# Fitting a nanobody to an archaeal PaREP1/PaREP8 protein

The starting nanobody covers a mostly helical surface on a PaREP1/PaREP8 family protein from Acidilobus. Its CDR1 loop meets nonpolar side chains and asparagines, while CDR2 lies against glutamates flanked by positive charges.

Target: MLMPGCEGRKDFLRHIVNPRISEALLSADEGRAVETINRKPDDIRQIASKLSSVLGDIRKRIVNAENSYNFSIYGGSLEGLARYLSSSAWDDLVQATIAELREYPDALNYAVNVIAGILAEASEAYRDSCPQVSEAAQRALARLNDLVKSASKSSPHVNEPDEVAARTDKGTNRG

Starting nanobody: EVQLVESGGGLVQAGGSLRLSCVASGILFMASRLAWYRQPPGNERDWVATIRVRSISYADSVKGRFTVSRDNAKNTLYLQMNSLEPEDTATYYCWDDNNQIWGQGTLVTVSS

Backbone model:
């Protein structure tokens, strides 16, 4: 008996992180992730190269954490993954991403969204099989969201009023 | 500033196709639970489809005809509508469940 508690689980690195990073690297190489700002071709290549480097560093940090927190499926424990997602090491990964891309808003937004996607997928993937990981991922996502909200709190007018709510889909969970 | 902007609506003949777009800004797009709703003239807003991180769900009335997808690099949610019928005539809205925000809508008119 290796590690009880979390059965039927996805491998965090292999099934969640690596596919998302690989997709993000392709978009960065094509310049698609940074095209939304009107930029010169040379600037696009420079920013795309920087984004690719940061995405690689994100993966590298998670690979190192897998060894340190011992959260691989075989022989490891998803309690380790929950600890990692709750740790200063995870928050340092986020802060390093921000620091490296601070001058490139489109690239920063894209990288932050890749991190958010990893957390959201982990939250859903482990919801039933490993609630500890799902909850840690949700809290990490909330911390990330708070950081994004702080950066944009210069606007007091939020798009919150006009809810035509008679037919909102809150009771059936059709999603 | 959280914002959803729909586009791509228009007039189309029955049996035709349209692709709607919803461009999102100010949200964690890749982590968001997003949905399409529609409001037929003089009626209430009806659920069409929801996309989650791992899954997509459709209303029975559109299954097989409508397809939801997203482009994460462009923060854009799509609704591909095929085999359109006059009863698909509506204003189509994008919805972000996490932030509780609607877009302004795009009108689709399907003529017989």
């Amino acid at each position: 008996m290796l590690m009880p508690g979390c059965e039927g689980r996805k491998d965090f690195l292999r099934h969640i992180v690596n596919p998302r990073i690989s997709e993000a690297l392709l978009s960065a190489d094509e310049g698609r992730a940074v095209e939304t700002i009107n930029r010169k071709p040379d600037d696009i290549r420079q920013i795309a190269s920087k984004l690719s480097s940061v995405l690689g560093d994100i993966r590298k940090r998670i690979v190192n954490a897998e060894n340190s927190y011992n959260f691989s499926i075989y022989g490891g424990s998803l309690e380790g993954l929950a600890r990692y997602l709750s740790s200063s090491a995870w928050d340092d990964l986020v802060q390093a991403t921000i620091a490296e891309l601070r001058e490139y808003p489109d690239a920063l937004n894209y990288a932050v969204n890749v991190i958010a996607g990893i957390l959201a997928e982990a939250s859903e993937a482990y919801r039933d099989s490993c609630p500890q990981v799902s909850e840690a991922a949700q809290r990490a996502l909330a911390r990330l969201n708070d950081l994004v909200k702080s950066a944009s709190k210069s606007s007091p007018h939020v798009n919150e009023p006009d809810e035509v709510a008679a037919r909102t889909d809150k009771g059936t969970n059709r999603g | 500033e959280v914002q959803l902007v729909e586009s791509g609506g228009g007039l189309v003949q029955a049996g035709g196709s349209l692709r709607l777009s919803c461009v999102a800004s100010g949200i964690l797009f890749m982590a968001s639970r997003l949905a399409w709703y529609r409001q037929p003239p003089g009626n209430e807003r009806d659920w069409v489809a929801t996309i989650r991180v791992r899954s997509i769900s459709y209303a029975d009335s559109v299954k097989g005809r409508f397809t939801v997808s997203r482009d994460n690099a462009k923060n854009t949610l799509y609704l591909q509508m095929n085999s359109l019928e006059p009863e698909d005539t509506a204003t189509y809205y994008c919805w972000d469940d996490n932030n509780q925000i609607w877009g302004q809508g795009t009108l689709v008119t399907v003529s017989s």

Structures and binding outcomes here all come from evaluating computer-generated interfaces, not from measurement. Numbering is sequential along each chain. Mutated residues are the nanobody's, and the partners they touch are the target's. Each candidate is built on and compared with the reference, the best design so far.

## Candidate 1

Phe29 to Leu, Arg52 to His, Val53 to Met, Trp95 to Lys. Phe29's backbone hydrogen-bonds to Asn113, Arg52 salt-bridges Glu124, and Val53 contacts Ala120, Glu121 and Glu124. Trp95 has no regular partner. Does this candidate hold on more tightly?

Result: Seemingly not; its predicted grip loosens greatly. No dependable pose emerges, so the cause is unclear.

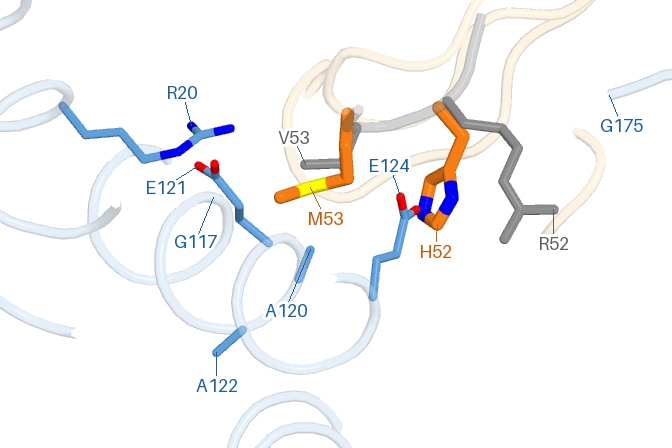
Val53 to Met and Arg52 to His near target Glu121 and Glu124, with old side chains gray, new ones orange and target residues blue. Here and below, any dashes link polar atoms that lie close in one sampled model; the text follows the consensus of the predictions, so the two can differ.

## Candidate 2

Arg54 to Tyr, Ile101 to Ser. Arg54, in CDR2, lies against Glu121, Glu124 and Ala125, near the like-charged Lys10. Ile101, in CDR3, makes no lasting contact. What happens to affinity?

Result: Predicted affinity drops sharply. Placement is uncertain; a bulky ring may suit this charged patch poorly.

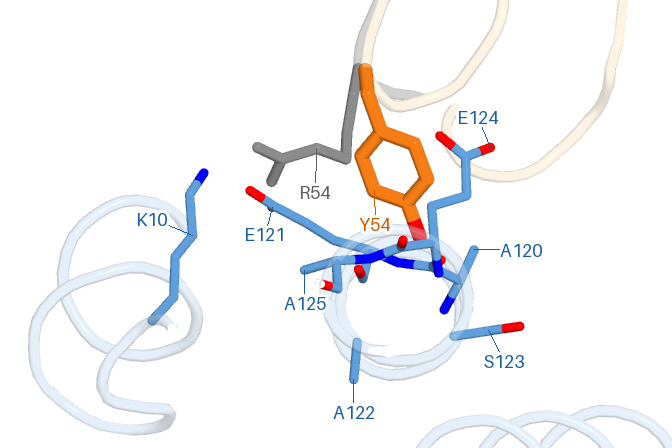
Arg54 to Tyr near target Lys10, Glu121 and Glu124.

## Candidate 3

Val53 to Ile, Ser57 to Gly. Val53 sits against Ala120 and the glutamates; Ser57 grazes Gly175. Gain, loss or wash?

Result: A large predicted loss. Ile is a modest change, but glycine could loosen CDR2.

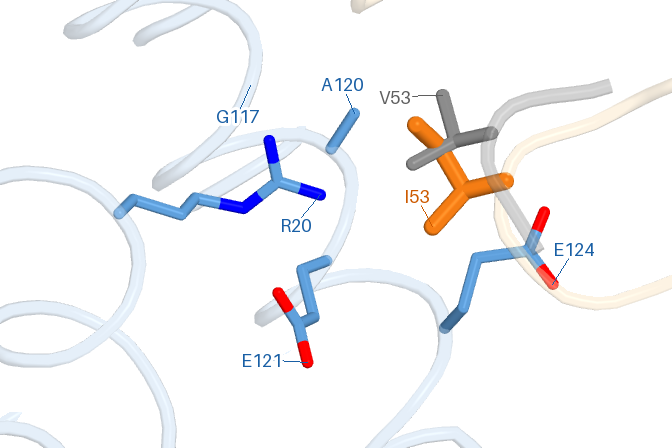
Val53 to Ile near target Ala120, Glu121 and Glu124.

## Candidate 4

Ile27 to Trp, Arg33 to Met, both in CDR1. Ile27 brushes Asn113, and Arg33 rests on Gly175. Is there reason to worry about binding?

Result: Yes, it is predicted to worsen greatly. These limited contacts do not explain why.

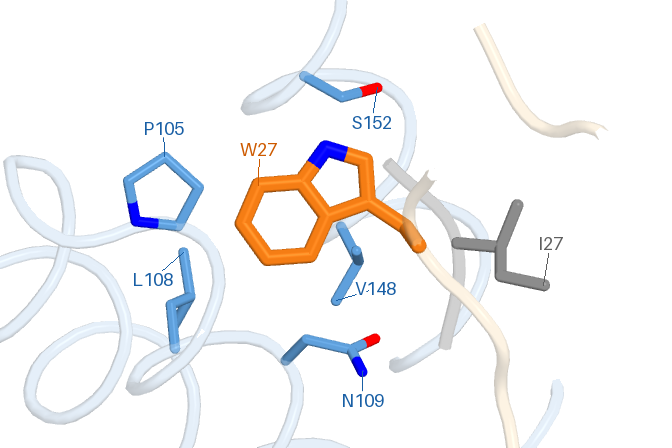
Ile27 to Trp near target Asn109 and Val148.

## Candidate 5

Met30 to Ala, Arg33 to His, Val53 to Phe, Ser57 to Lys. Met30 contacts Tyr110, Asn113 and Val114. Val53 meets Ala120 and the glutamates, while Arg33 and Ser57 reach Gly175. Is the hold tighter?

Result: Seemingly not; the modelled hold is far weaker, with no clear docking position. Alanine may give up useful packing, or phenylalanine may crowd the helix.

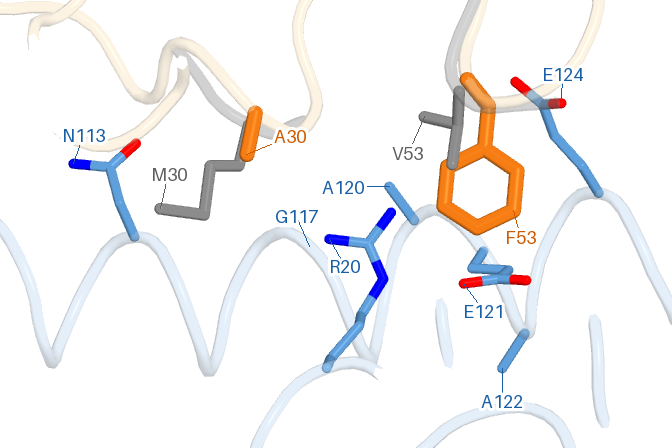
Val53 to Phe and Met30 to Ala near target Asn113, Ala120 and Glu124.

## Candidate 6

Ala31 to Met, Arg33 to Gln, Val53 to Arg, Arg54 to Gln. Ala31 nestles against Ala116 and Leu141, Arg33 touches Gly175, and Val53 and Arg54 share Glu121 and Glu124. What does this do to affinity?

Result: It lowers predicted affinity substantially. Arginine beside glutamates looks attractive, but no trustworthy pose supports that pairing. Methionine may also overfill Ala31's space.

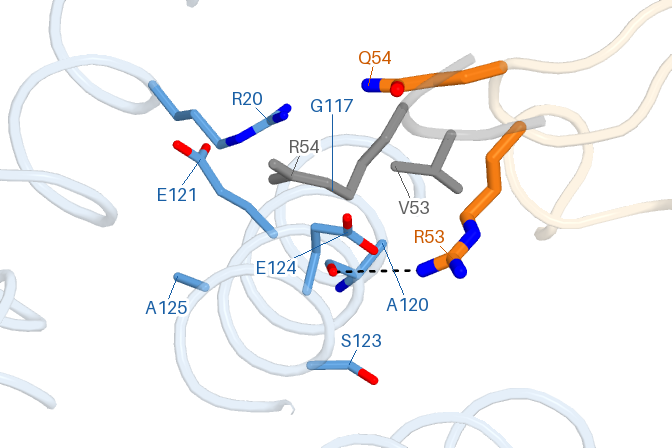
Val53 to Arg and Arg54 to Gln near target Glu121 and Glu124.

## Candidate 7

Ile27 to Leu, Leu28 to Asn, Met30 to Thr, Val53 to Lys. Ile27 skims Asn113, Leu28 contacts Ala116 and Asn145, Met30 covers Tyr110, Asn113 and Val114, and Val53 adjoins Ala120. Gain, loss or wash?

Result: A heavy computed loss. Making three nonpolar contact residues polar plausibly weakens packing.

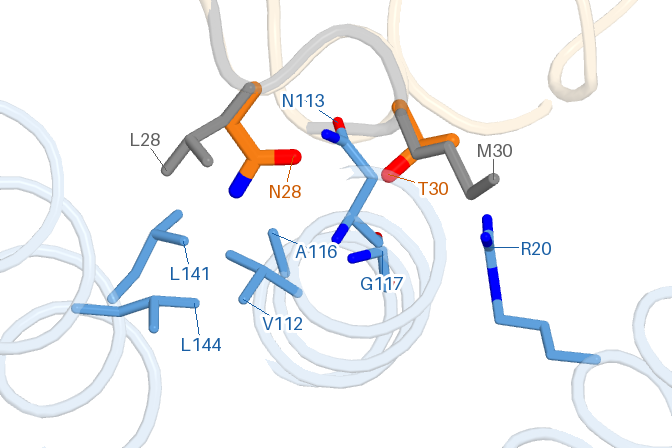
Met30 to Thr and Leu28 to Asn near target Asn113, Ala116 and Leu141.

## Candidate 8

Leu28 to Gly, Gln100 to Asn. Leu28 leans on Ala116 and Asn145; Gln100, in CDR3, has no consistent partner. Should this raise concern?

Result: Yes, binding is expected to be much worse. Removing Leu28's side chain probably leaves a gap and a floppier loop.

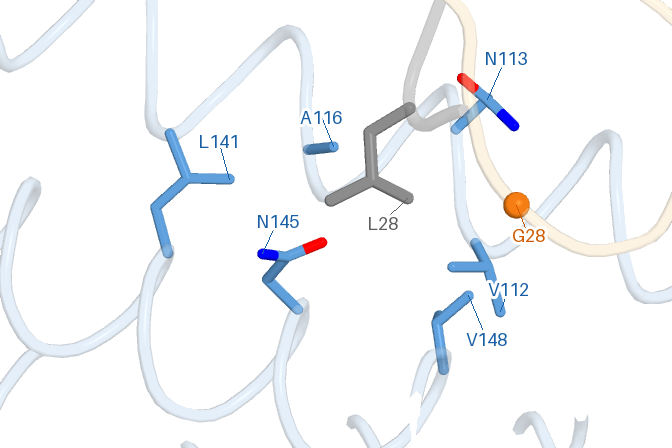
Leu28 to Gly near target Ala116, Leu141 and Asn145.

## Candidate 9

Arg52 to Phe, Val53 to Leu, Arg54 to Ser, Ser57 to Thr. Both arginines contact Glu124, but Arg52 lies near Arg127 and Arg54 near Lys10. Val53 touches Ala120, Glu121 and Glu124; Ser57 grazes Gly175. Does the grip tighten?

Result: Seemingly yes; the predicted grip is far stronger, and this becomes the reference. The pose shifts. Phe52 lies against Glu124, Leu53 keeps valine's partners, and Ser54 and Thr57 make no stable contact. The nanobody's framework Trp47 leaves target Arg174.

Removing both like-charge encounters while adding nonpolar packing may outweigh the lost salt bridge. Candidates replacing just one of these arginines fare poorly, however, and no single mutation can take credit.

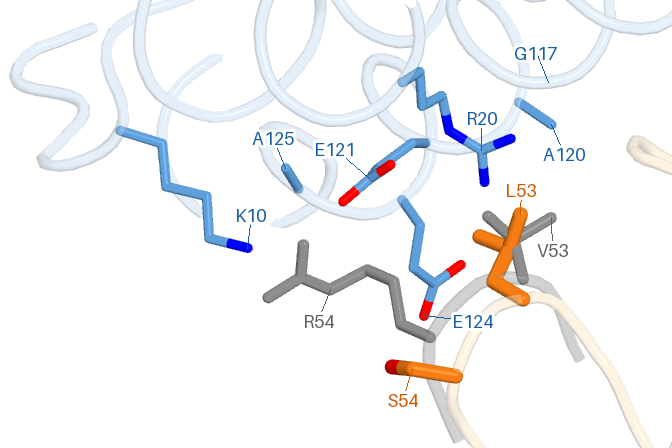
Val53 to Leu and Arg54 to Ser near target Lys10, Ala120 and Glu124.

## Candidate 10

Ile27 to Pro, Phe29 to Leu, Phe52 to Ala, Leu53 to Ser. Ile27 and Phe29's backbone meet Asn113; Phe52 and Leu53 cover Glu124. How does affinity respond?

Result: It falls steeply in the prediction, and the pose is unresolved. The smaller side chains probably strip away CDR2's packing.

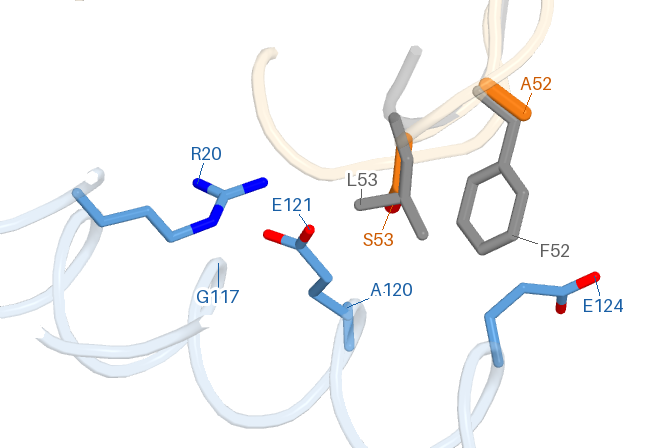
Leu53 to Ser and Phe52 to Ala near target Ala120 and Glu124.

## Candidate 11

Leu28 to Tyr, Phe29 to Tyr. Leu28 contacts Ala116 and Asn145; Phe29's backbone bonds to Asn113. Gain, loss or wash?

Result: A large modelled loss. Position 28 faces largely nonpolar surroundings, where a hydroxyl might lack a partner.

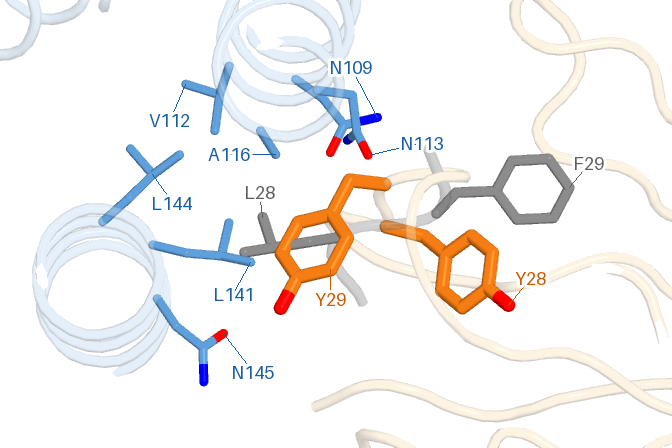
Leu28 to Tyr and Phe29 to Tyr near target Asn113, Ala116 and Leu141.

## Candidate 12

Ile27 to Leu, Ala31 to Val, Phe52 to Tyr, Leu53 to Pro. Ile27 brushes Asn113, Ala31 meets Ala116 and Leu141, and Phe52 and Leu53 rest on Glu124. Is binding at risk?

Result: Yes, it is predicted to suffer badly. Proline could distort CDR2, and valine could crowd Ala116.

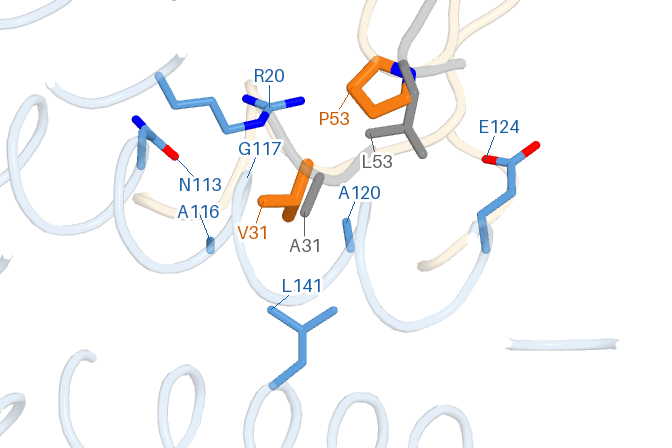
Ala31 to Val and Leu53 to Pro near target Ala116, Ala120 and Leu141.

## Candidate 13

Ile27 to Val, Leu28 to Asp, Phe29 to Trp, Ala31 to Leu. Ile27 and Phe29 touch Asn113; Leu28 and Ala31 share Ala116. Does the nanobody cling more tightly?

Result: Seemingly not; its computed grip slackens greatly. Burying aspartate is usually costly, and position 31 may again be overfilled.

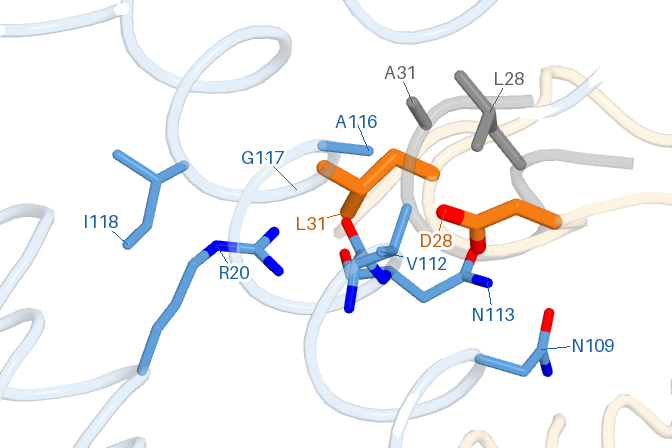
Ala31 to Leu and Leu28 to Asp near target Val112, Asn113 and Ala116.

## Candidate 14

Leu28 to Tyr, Leu53 to Ile. Leu28 touches Ala116 and Asn145; Leu53 spans Ala120, Glu121 and Glu124. Which way does affinity move?

Result: Far down, according to the prediction. Both mutations appear in earlier unsuccessful candidates, so either could be responsible.

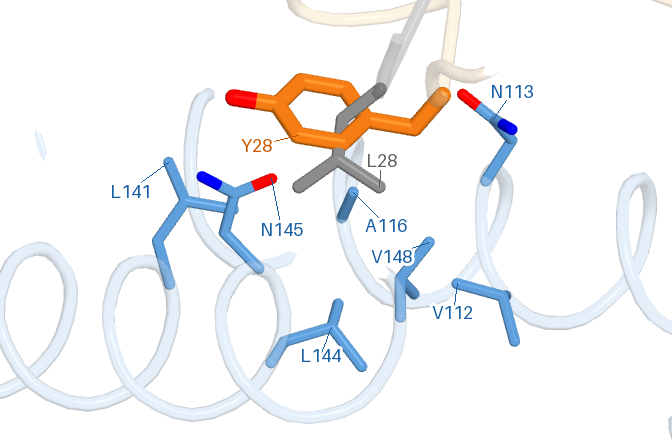
Leu28 to Tyr near target Ala116, Leu141 and Asn145.

## Candidate 15

Leu28 to Phe, Phe52 to Ile. Leu28 sits on Ala116 and Asn145, and Phe52 on Glu124. Gain, loss or wash?

Result: A large predicted loss, with no reliable placement. Isoleucine may cover Glu124 less well than a flat ring, though the two mutations cannot be separated here.

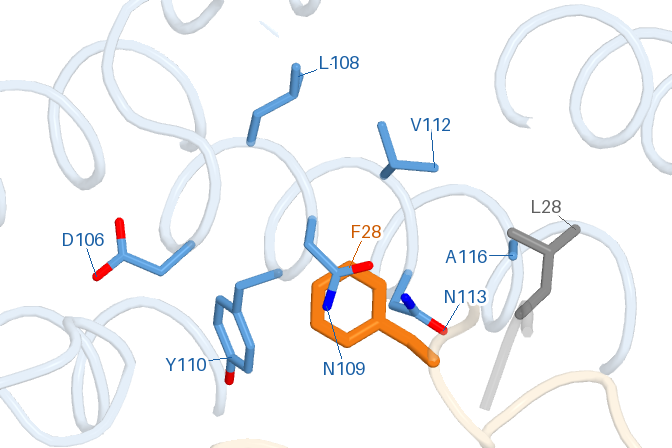
Leu28 to Phe near target Val112, Asn113 and Ala116.

## Candidate 16

Leu28 to Phe, Phe29 to Val. Leu28 contacts Ala116 and Asn145; Phe29's backbone bonds to Asn113. Is there cause for worry?

Result: No, binding is predicted to improve, and this becomes the reference. In a shifted pose, Phe28 contacts Val112, Ala116, Leu141, Leu144, Asn145 and Val148, while Val29 keeps the backbone bond. The nanobody's Gly26 gains a backbone hydrogen bond to Asn145, and its Asn72 engages Tyr110 and Asn113. Its Met30 leaves Tyr110 and Val114, and its Ala73 leaves Arg32.

The ring apparently fills a nonpolar pocket. Since Phe28 also appears in candidate 15, it may need the smaller neighbor at 29, the retained Phe52, or both.

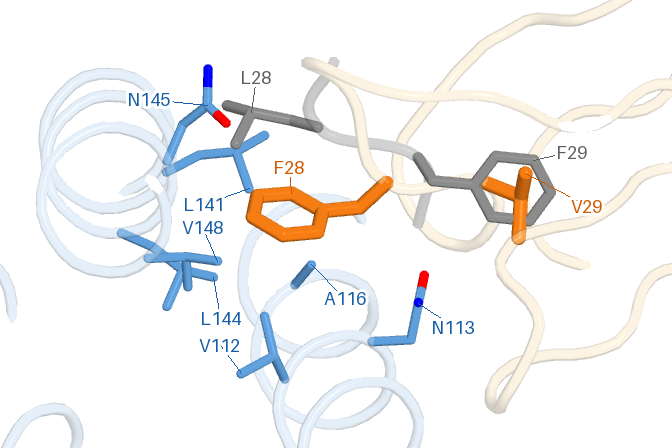
Leu28 to Phe and Phe29 to Val near target Val112, Leu141 and Val148.

## What this target wants

Candidate 16 is the best overall, with a confidently modelled interface and far better predicted binding than the start. It carries the mutations of candidates 9 and 16.

Final nanobody: EVQLVESGGGLVQAGGSLRLSCVASGIFVMASRLAWYRQPPGNERDWVATIFLSSITYADSVKGRFTVSRDNAKNTLYLQMNSLEPEDTATYYCWDDNNQIWGQGTLVTVSS

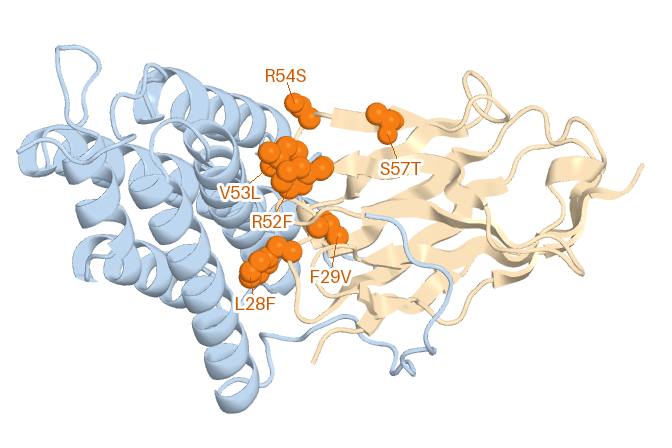
The whole final complex, with the target pale blue, the nanobody pale orange and side chains that differ from the start as orange spheres.

In CDR1, the predictions favor Phe28 in the target's nonpolar pocket, paired with Val29, and a small Ala31 against target Ala116 and Leu141. Target Asn113 serves as a hydrogen-bonding hub for the nanobody's Val29, Met30, Asn72 and Asn75.

In CDR2, they favor nonpolar Phe52 and Leu53 along the target helix from Ala120 to Glu124, accompanied by Ser54 and Thr57. Nearby glutamates do not necessarily call for positive side chains.

The predictions disfavor candidates with glycine or polar residues at 28, larger residues at 31, a shortened Met30, or charge or proline at 53. Because mutations always come in groups, these warnings remain inferences.